Fitting a nanobody to a DUF3151 protein

A proline perched where a short loop turns into a helix is the landmark of this binding site, with charged and hydrophobic side chains close by. The target is a DUF3151 domain-containing protein from Actinomycetota, possibly just one domain of it, and the binder is a 113-residue nanobody. Every structure and change in binding here is a prediction, not a measurement.

Target sequence: MSDEALVDALSQAVISGRRDAVAAVVADWPRHLAGWACLGDLGRDPMESYAAYRVGYHRGLDRLRQSGWRGSGYVRWQHPTNRGFLRSLAGLARIADLIGEQDEAERCELFLHQLDPGWSHTLLEEST

Starting nanobody: QVQLVESGGGLVQPGRSLRLSCAASGYTVSYGYTAWYRQAPGKQRELVASIFGNGYINYADSVKGRFTISRDNGKNTVYLQMNSLKPEDTAVYYCNVAFYSYWGQGTQVTVSS

Co-folded model of the target and the binder:
């Protein structure tokens, strides 16, 4: 299955509310960052979402460092390979704010703009 | 395909009430996150109220005690009951599901003094 086909299947599972389908994909592909972001999107409560986004965020940092990122380079939304990481970080920022973890929410928002100077949460919007 | 249709907006006097509806198709509102956001002219879109699949609810401080989010799973619809409306509540109100992913077209609420 191509990466593009996998992302499409995950998006359809989110729309259909098939949490078990997303979880199965993540179990088979635990380093697939978009999979963790999708699992976060289907959180049944804030903490399920928080945990899933946190994993996507940390695995995304690991992947960036393994590819040579030193903490100061851009990670822009325009490149599809960055989107799983950015979705996870954005979801984490939102959940941290919701549960009252204000310092973490602010850190995540600042980090998003450091990674992509043109960052806006509108980038996550999809046409119906 | 996901469609979200907001309704119930309008022009009302301060102190009055409105009930907004977000009717969903192609997405089941009991599966996860549904939220109401609002955007006043010249301002960023802000969260008003949210409800998770298990029924966990959150409100912005500015609307606590005045607004109530609720969900009718049988009608696949999420509501925002807005009581004691103030001019500061004037905005376009948007329904959102799956965090930032899907948005309705919005419904205008105008509270004129």
């Amino acid at each position: 299955m191509s990466d593009e086909a996998l992302v499409d299947a995950l998006s359809q599972a989110v729309i259909s509310g098939r949490r078990d389908a997303v979880a199965a994909v993540v179990a088979d592909w635990p380093r697939h960052l978009a999979g963790w972001a999708c699992l976060g999107d289907l959180g049944r409560d804030p903490m399920e979402s928080y945990a899933a986004y946190r994993v996507g965020y940390h695995r995304g940092l690991d992947r960036l460092r393994q590819s040579g990122w030193r903490g100061s380079g851009y990670v822009r939304w325009q490149h599809p390979t960055n989107r799983g990481f950015l979705r996870s970080l954005a979801g984490l920022a939102r959940i941290a704010d919701l549960i009252g973890e204000q310092d973490e929410a602010e850190r995540c928002e600042l980090f998003l703009h450091q990674l992509d100077p043109g960052w806006s949460h509108t980038l996550l919007e999809e046409s119906t | 395909q996901v469609q979200l249709v907001e309704s119930g907006g309008g022009l009302v006097q301060p102190g009055r009430s409105l009930r907004l509806s977000c009717a969903a198709s192609g997405y089941t509102v009991s599966y996860g996150y549904t939220a109401w956001y609002r955007q006043a002219p010249g301002k960023q879109r802000e969260l008003v109220a949210s409800i998770f699949g298990n029924g966990y609810i959150n409100y912005a401080d500015s609307v606590k005690g005045r607004f109530t989010i609720s969900r009718d799973n049988g009608k696949n619809t999420v509501y925002l009951q807005m009581n004691s409306l103030k001019p500061e509540d004037t905005a376009v109100y948007y329904c959102n599901v799956a965090f930032y992913s899907y948005w309705g077209q919005g419904t205008q609420v105008t509270v004129s003094s």

Numbering runs sequentially along each chain, with no antibody scheme. In the starting model, the nanobody's CDR2 loop covers that proline, target Pro46, while CDR3 lies against target Asp41, Arg94 and Ile95. Each candidate makes replacements in the running best, initially the starting nanobody.

Q: Claim: p.Tyr31Trp in CDR1 with p.Ser101Tyr in CDR3 gives a better predicted binder. Agree or disagree?

A: Agree, and both replacements carry forward. Ser101 made a backbone hydrogen bond with target Glu126; Tyr101 instead rests against target Val14, Asp41 and Thr128 and hydrogen-bonds to Asp41. Trp31 keeps target Gly17, leaves Ser16 and gains a backbone hydrogen bond to Arg19. Tyrosine plausibly suits this mixed polar and greasy patch, though either replacement could be responsible.

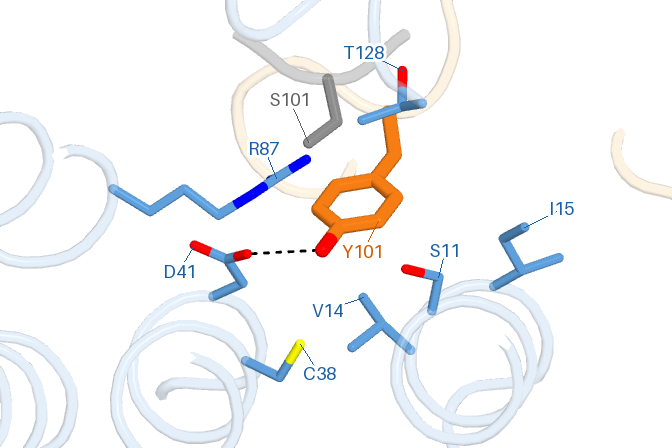
The p.Ser101Tyr replacement near target Val14, Asp41 and Thr128, with the old side chain gray, the new one orange and target residues blue. The close-ups each come from a single predicted structure, whose polar contacts are dashed; the discussion ignores those that don't recur across predictions.

Q: Can p.Tyr100Phe in CDR3 out-bind the running best?

A: No, it is predicted to fall short. Tyr100 hydrogen-bonds to target Asp41 and touches Leu124 and Thr128. Phe100, lacking the hydroxyl, sits against target Ala90, Arg94 and Leu124, and the binder's Tyr101 loses its own bond to Asp41. That hydroxyl seems to help organize CDR3 around the acid.

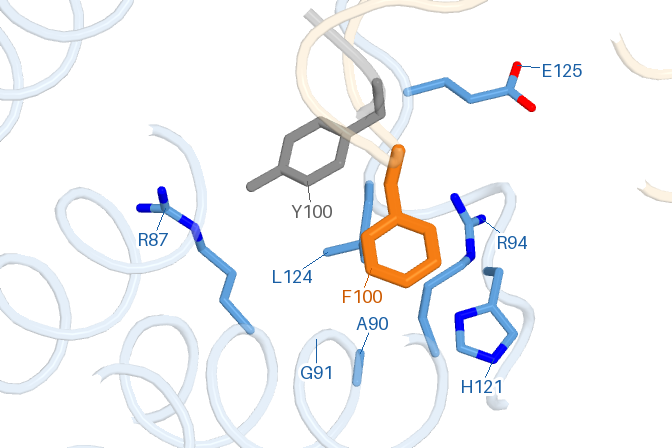
The p.Tyr100Phe replacement near target Ala90, Arg94 and Leu124.

Q: Does p.Asn54His in CDR2 with p.Tyr102Leu in CDR3 hurt or help?

A: The pair hurts predicted binding. His54 keeps the backbone hydrogen bond with target Arg44 but leans on that residue instead of Asp45. Position 102 only grazes target Ile15 either way, and the binder's Trp31 loses its bond to target Arg19. These shifts point to no clear culprit.

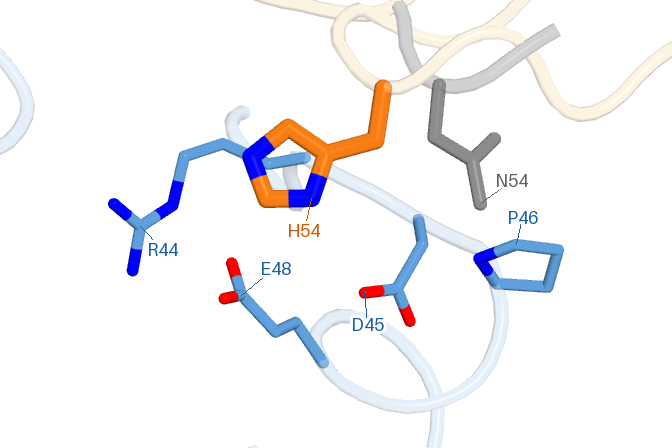
The p.Asn54His replacement near target Arg44, Asp45 and Pro46.

Q: Claim: p.Asn54Lys is a better binder than the running best. Agree or disagree?

A: Disagree; it is predicted to be about equal and is not kept. Asn54 touches target Arg44 and Asp45, whereas Lys54 finds no lasting partner, even with an acid nearby. The binder's Trp31 and Gly32 pick up contacts with target Arg44, perhaps offsetting those that CDR2 loses.

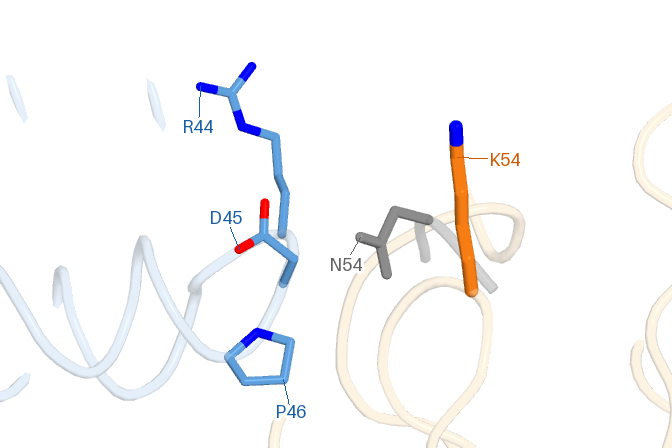
The p.Asn54Lys replacement near target Arg44, Asp45 and Pro46.

Q: Can p.Phe99Gln in CDR3 out-bind the running best?

A: No, the prediction puts it far behind. Phe99 lies against target Asp41, Arg94 and Ile95. Gln99 adds a hydrogen bond to Arg94 but leaves Ile95, and the binder's Tyr101 loses its bond to target Asp41. A polar contact is apparently a poor trade for the ring's broad, nonpolar face.

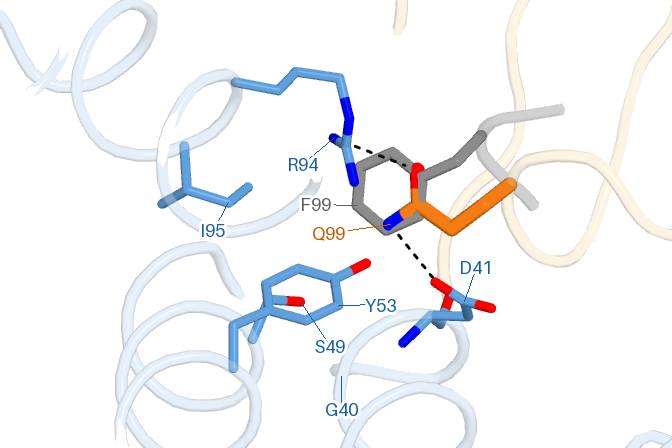
The p.Phe99Gln replacement near target Asp41, Arg94 and Ile95.

Q: Say whether p.Phe52Gln with p.Tyr56Gly, both in CDR2, hurts or helps.

A: Predicted binding suffers badly. Phe52 spans target Arg44, Asp45, Pro46 and Leu98, while Tyr56 rests on Pro46 and hydrogen-bonds to the Leu98 backbone. The candidate cannot be placed reliably, so its contacts are unknown. Aromatic rings stack well on proline, and removing both probably costs an anchor.

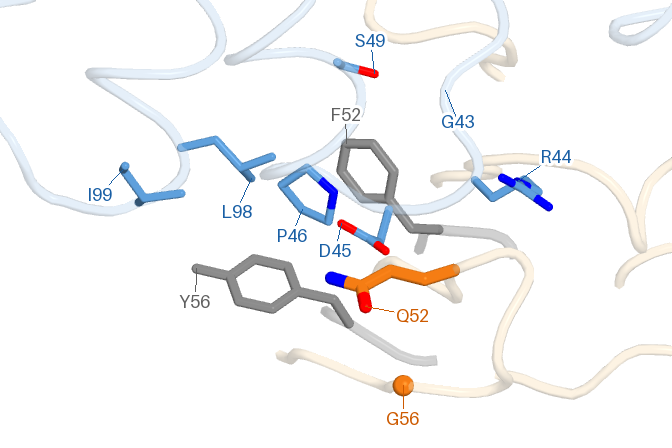
The p.Phe52Gln and p.Tyr56Gly replacements near target Arg44, Pro46 and Leu98.

Q: Claim: p.Asn54Ser improves on the running best. Agree or disagree?

A: Agree, it is predicted to bind better and becomes the running best. Like asparagine, Ser54 touches target Asp45 and bonds backbone to backbone with Arg44, but it adds a further hydrogen bond to the Arg44 backbone. Its short hydroxyl side chain seems well placed to reach the target loop.

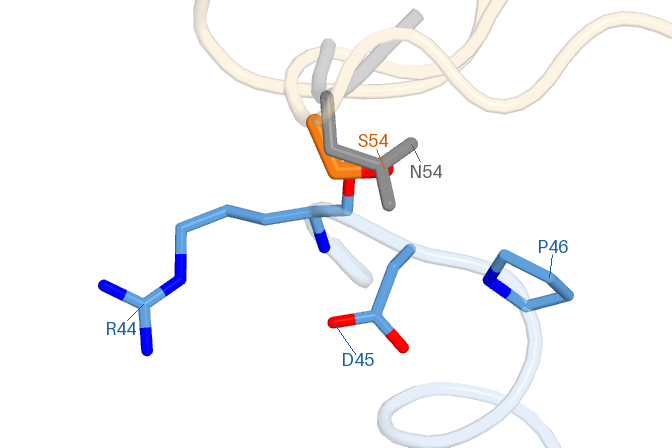
The p.Asn54Ser replacement near target Arg44, Asp45 and Pro46.

Q: Can p.Gly53Tyr with p.Tyr56Ser, both in CDR2, beat the running best?

A: No, it is predicted to be much weaker. The binder's Gly53 bonds backbone to backbone with target Arg44, and Tyr56 covers target Pro46. No trustworthy arrangement emerges for the candidate. Crowding at position 53, the missing ring at 56, or both could explain it.

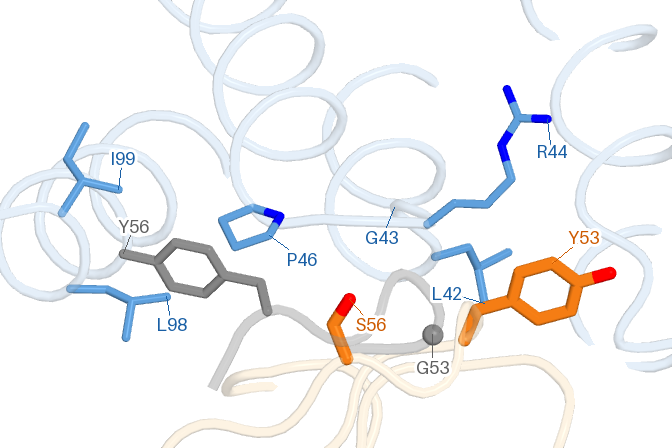
The p.Gly53Tyr and p.Tyr56Ser replacements near target Gly43, Arg44 and Pro46.

Q: Does p.Phe99Asn with p.Tyr101Met hurt or help?

A: It hurts, by the computed result. Asn99 hydrogen-bonds to target Asp41, Tyr53 and Arg94 but gives up the phenylalanine's contact with Ile95. Met101 fills the tyrosine's place against target Val14, Asp41 and Thr128, without its hydrogen bonds to Asp41 and Arg87. The binder's Tyr100 also lets go of target Asp41. The new bonds apparently cannot cover these losses.

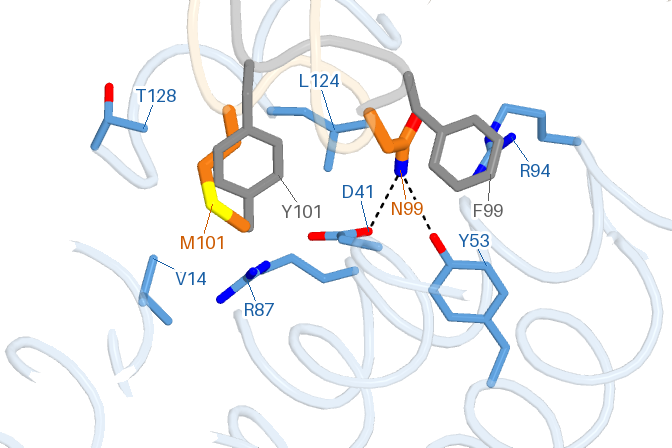
The p.Phe99Asn and p.Tyr101Met replacements near target Asp41, Tyr53, Arg87 and Arg94.

Q: Claim: p.Phe52Tyr with p.Tyr101Val makes a better binder. Agree or disagree?

A: Disagree; predicted binding is far worse. Tyr52 gains target Gly43 and a hydrogen bond to Arg94, but leaves Leu98. Val101 loses the tyrosine's hydrogen bonds and reaches only target Asp41. The binder's Gly53 and Phe99 also lose their holds on target Arg44 and Ile95, respectively, suggesting that both loops are unsettled.

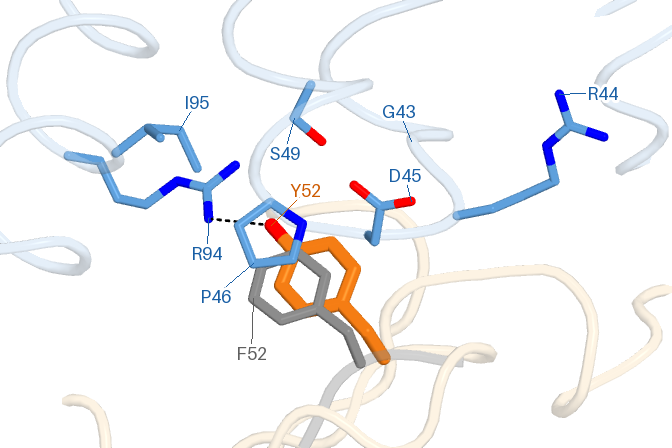
The p.Phe52Tyr replacement near target Gly43, Pro46 and Arg94.

Q: Can p.Phe99Val with p.Tyr101Asp out-bind the running best?

A: No, it falls far short in the prediction, with no dependable binding position. The replacements remove the rings that meet target Ile95 and Val14, on either side of their shared contact, Asp41. Valine may be too short, and a new aspartate could repel the target's, but neither idea is tested alone.

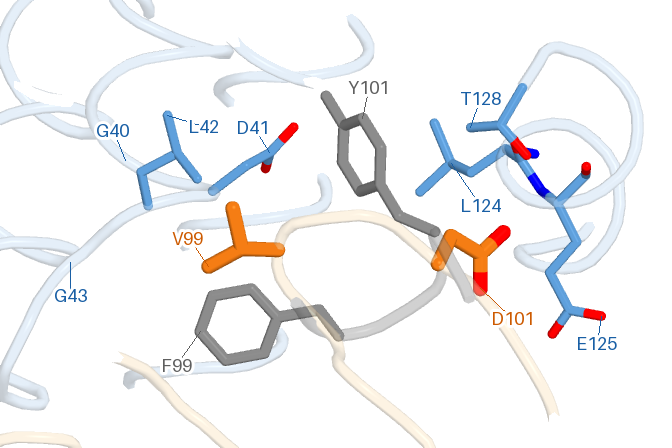
The p.Phe99Val and p.Tyr101Asp candidate laid onto the earlier design's pose, near target Asp41, Glu125 and Thr128.

Q: Say whether p.Tyr56Asp with p.Asn58Gly, both in CDR2, hurts or helps.

A: The predicted harm is large. Asp56 still touches target Pro46, but offers a small charged group in place of a ring. Gly58 loses the asparagine's contact with target Leu98, and the binder's Tyr100 comes away from target Asp41 and Thr128. Thinner cover over the nonpolar patch is a likely contributor.

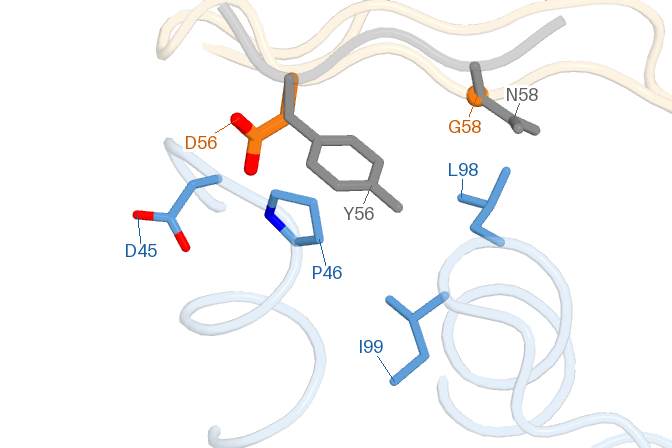
The p.Tyr56Asp and p.Asn58Gly replacements near target Pro46 and Leu98.

Q: Claim: p.Ser50Trp with p.Phe52Tyr, both in CDR2, beats the running best. Agree or disagree?

A: Disagree; it is expected to bind far less well. Ser50 only brushes target Leu98, whereas Trp50 presses on Pro46 and Leu98. Tyr52 again trades target Leu98 for Gly43, this time hydrogen-bonding to Ser49, and the binder's Ser54 leaves target Asp45. The added bulk may push CDR2 out of its preferred fit.

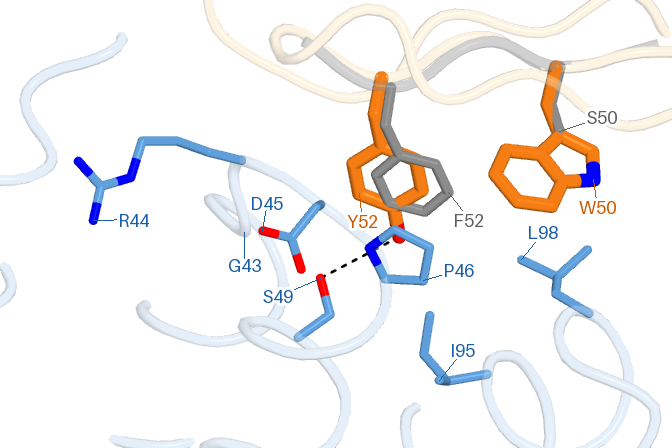
The p.Phe52Tyr and p.Ser50Trp replacements near target Pro46, Ser49 and Leu98.

Q: Can p.Val29Ile with p.Gly32Val, both in CDR1, out-bind the running best?

A: Yes, it is predicted to, and both carry forward. Position 29 has no lasting target contact before or after. Gly32 skims target Gly43 and Arg44, Val32 skims Leu42, and the binder's Tyr27 gains target Gly17. Direct contacts explain little here; the branched side chains might steady CDR1.

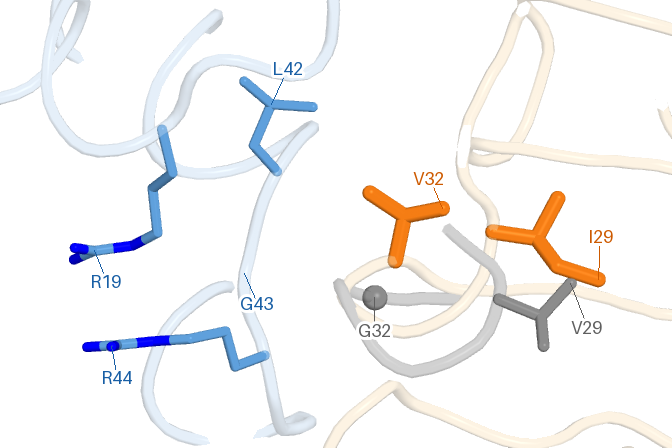
The p.Gly32Val and p.Val29Ile replacements near target Leu42, Gly43 and Arg44.

Q: Does p.Tyr27Glu in CDR1 with p.Phe52Trp in CDR2 hurt or help?

A: It hurts predicted binding. Tyr27 hydrogen-bonds to the backbone of target Val14 and rests on Ile15 and Gly17, while Glu27 touches only Ser16. Trp52 stays on target Arg44, Asp45 and Pro46 but swaps Leu98 for Ile95, and the binder's Asn58 loses its bond to the target's Leu98 backbone. Either replacement could be costly.

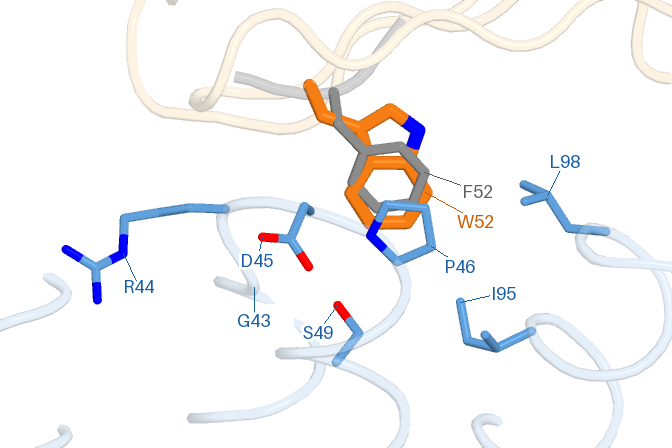
The p.Phe52Trp replacement near target Pro46, Ile95 and Leu98.

The best design overall carries p.Val29Ile, p.Tyr31Trp, p.Gly32Val, p.Asn54Ser and p.Ser101Tyr. Its interface is modelled with confidence, and it is predicted to bind far better than the starting nanobody.

Final nanobody: QVQLVESGGGLVQPGRSLRLSCAASGYTISWVYTAWYRQAPGKQRELVASIFGSGYINYADSVKGRFTISRDNGKNTVYLQMNSLKPEDTAVYYCNVAFYYYWGQGTQVTVSS

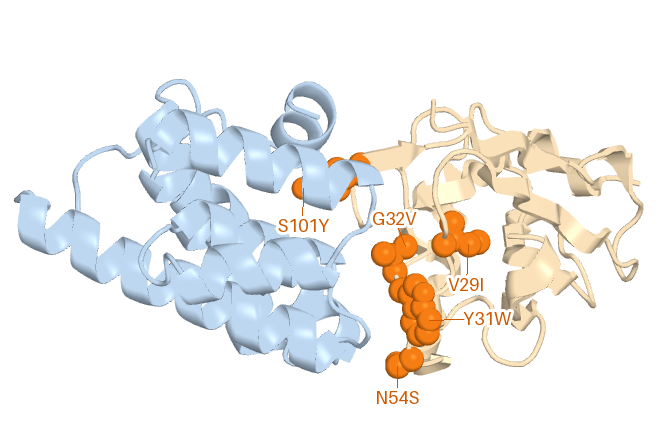
The whole final complex, with the target pale blue, the binder pale orange and side chains that differ from the start as orange spheres.

What does this target want? In CDR3, the predictions favor a nonpolar ring, Phe99, against target Arg94 and Ile95, followed by Tyr100 and Tyr101, whose hydroxyls can bond to target Asp41 and Arg87. In CDR2, they favor Phe52 and Tyr56 over target Pro46, compact Gly53 and Ser54 along the target's Arg44 backbone, and Asn58 beside target Leu98. Of those CDR2 positions, only 54 is tested alone.

At the edges, the favored design keeps Tyr27 on target Ile15, Trp31 and branched residues at 29 and 32 in CDR1, and framework Arg45 and Trp103 against target Glu125, the arginine forming a salt bridge.

The predictions argue against making binder position 99 polar or removing the hydroxyl at 100. With less certainty, since the replacements come in pairs, they also discourage losing the rings at 56 and 101, altering Phe52, and adding bulk at 50 or 53. Here, a new hydrogen bond appears most useful when the surrounding fit stays intact.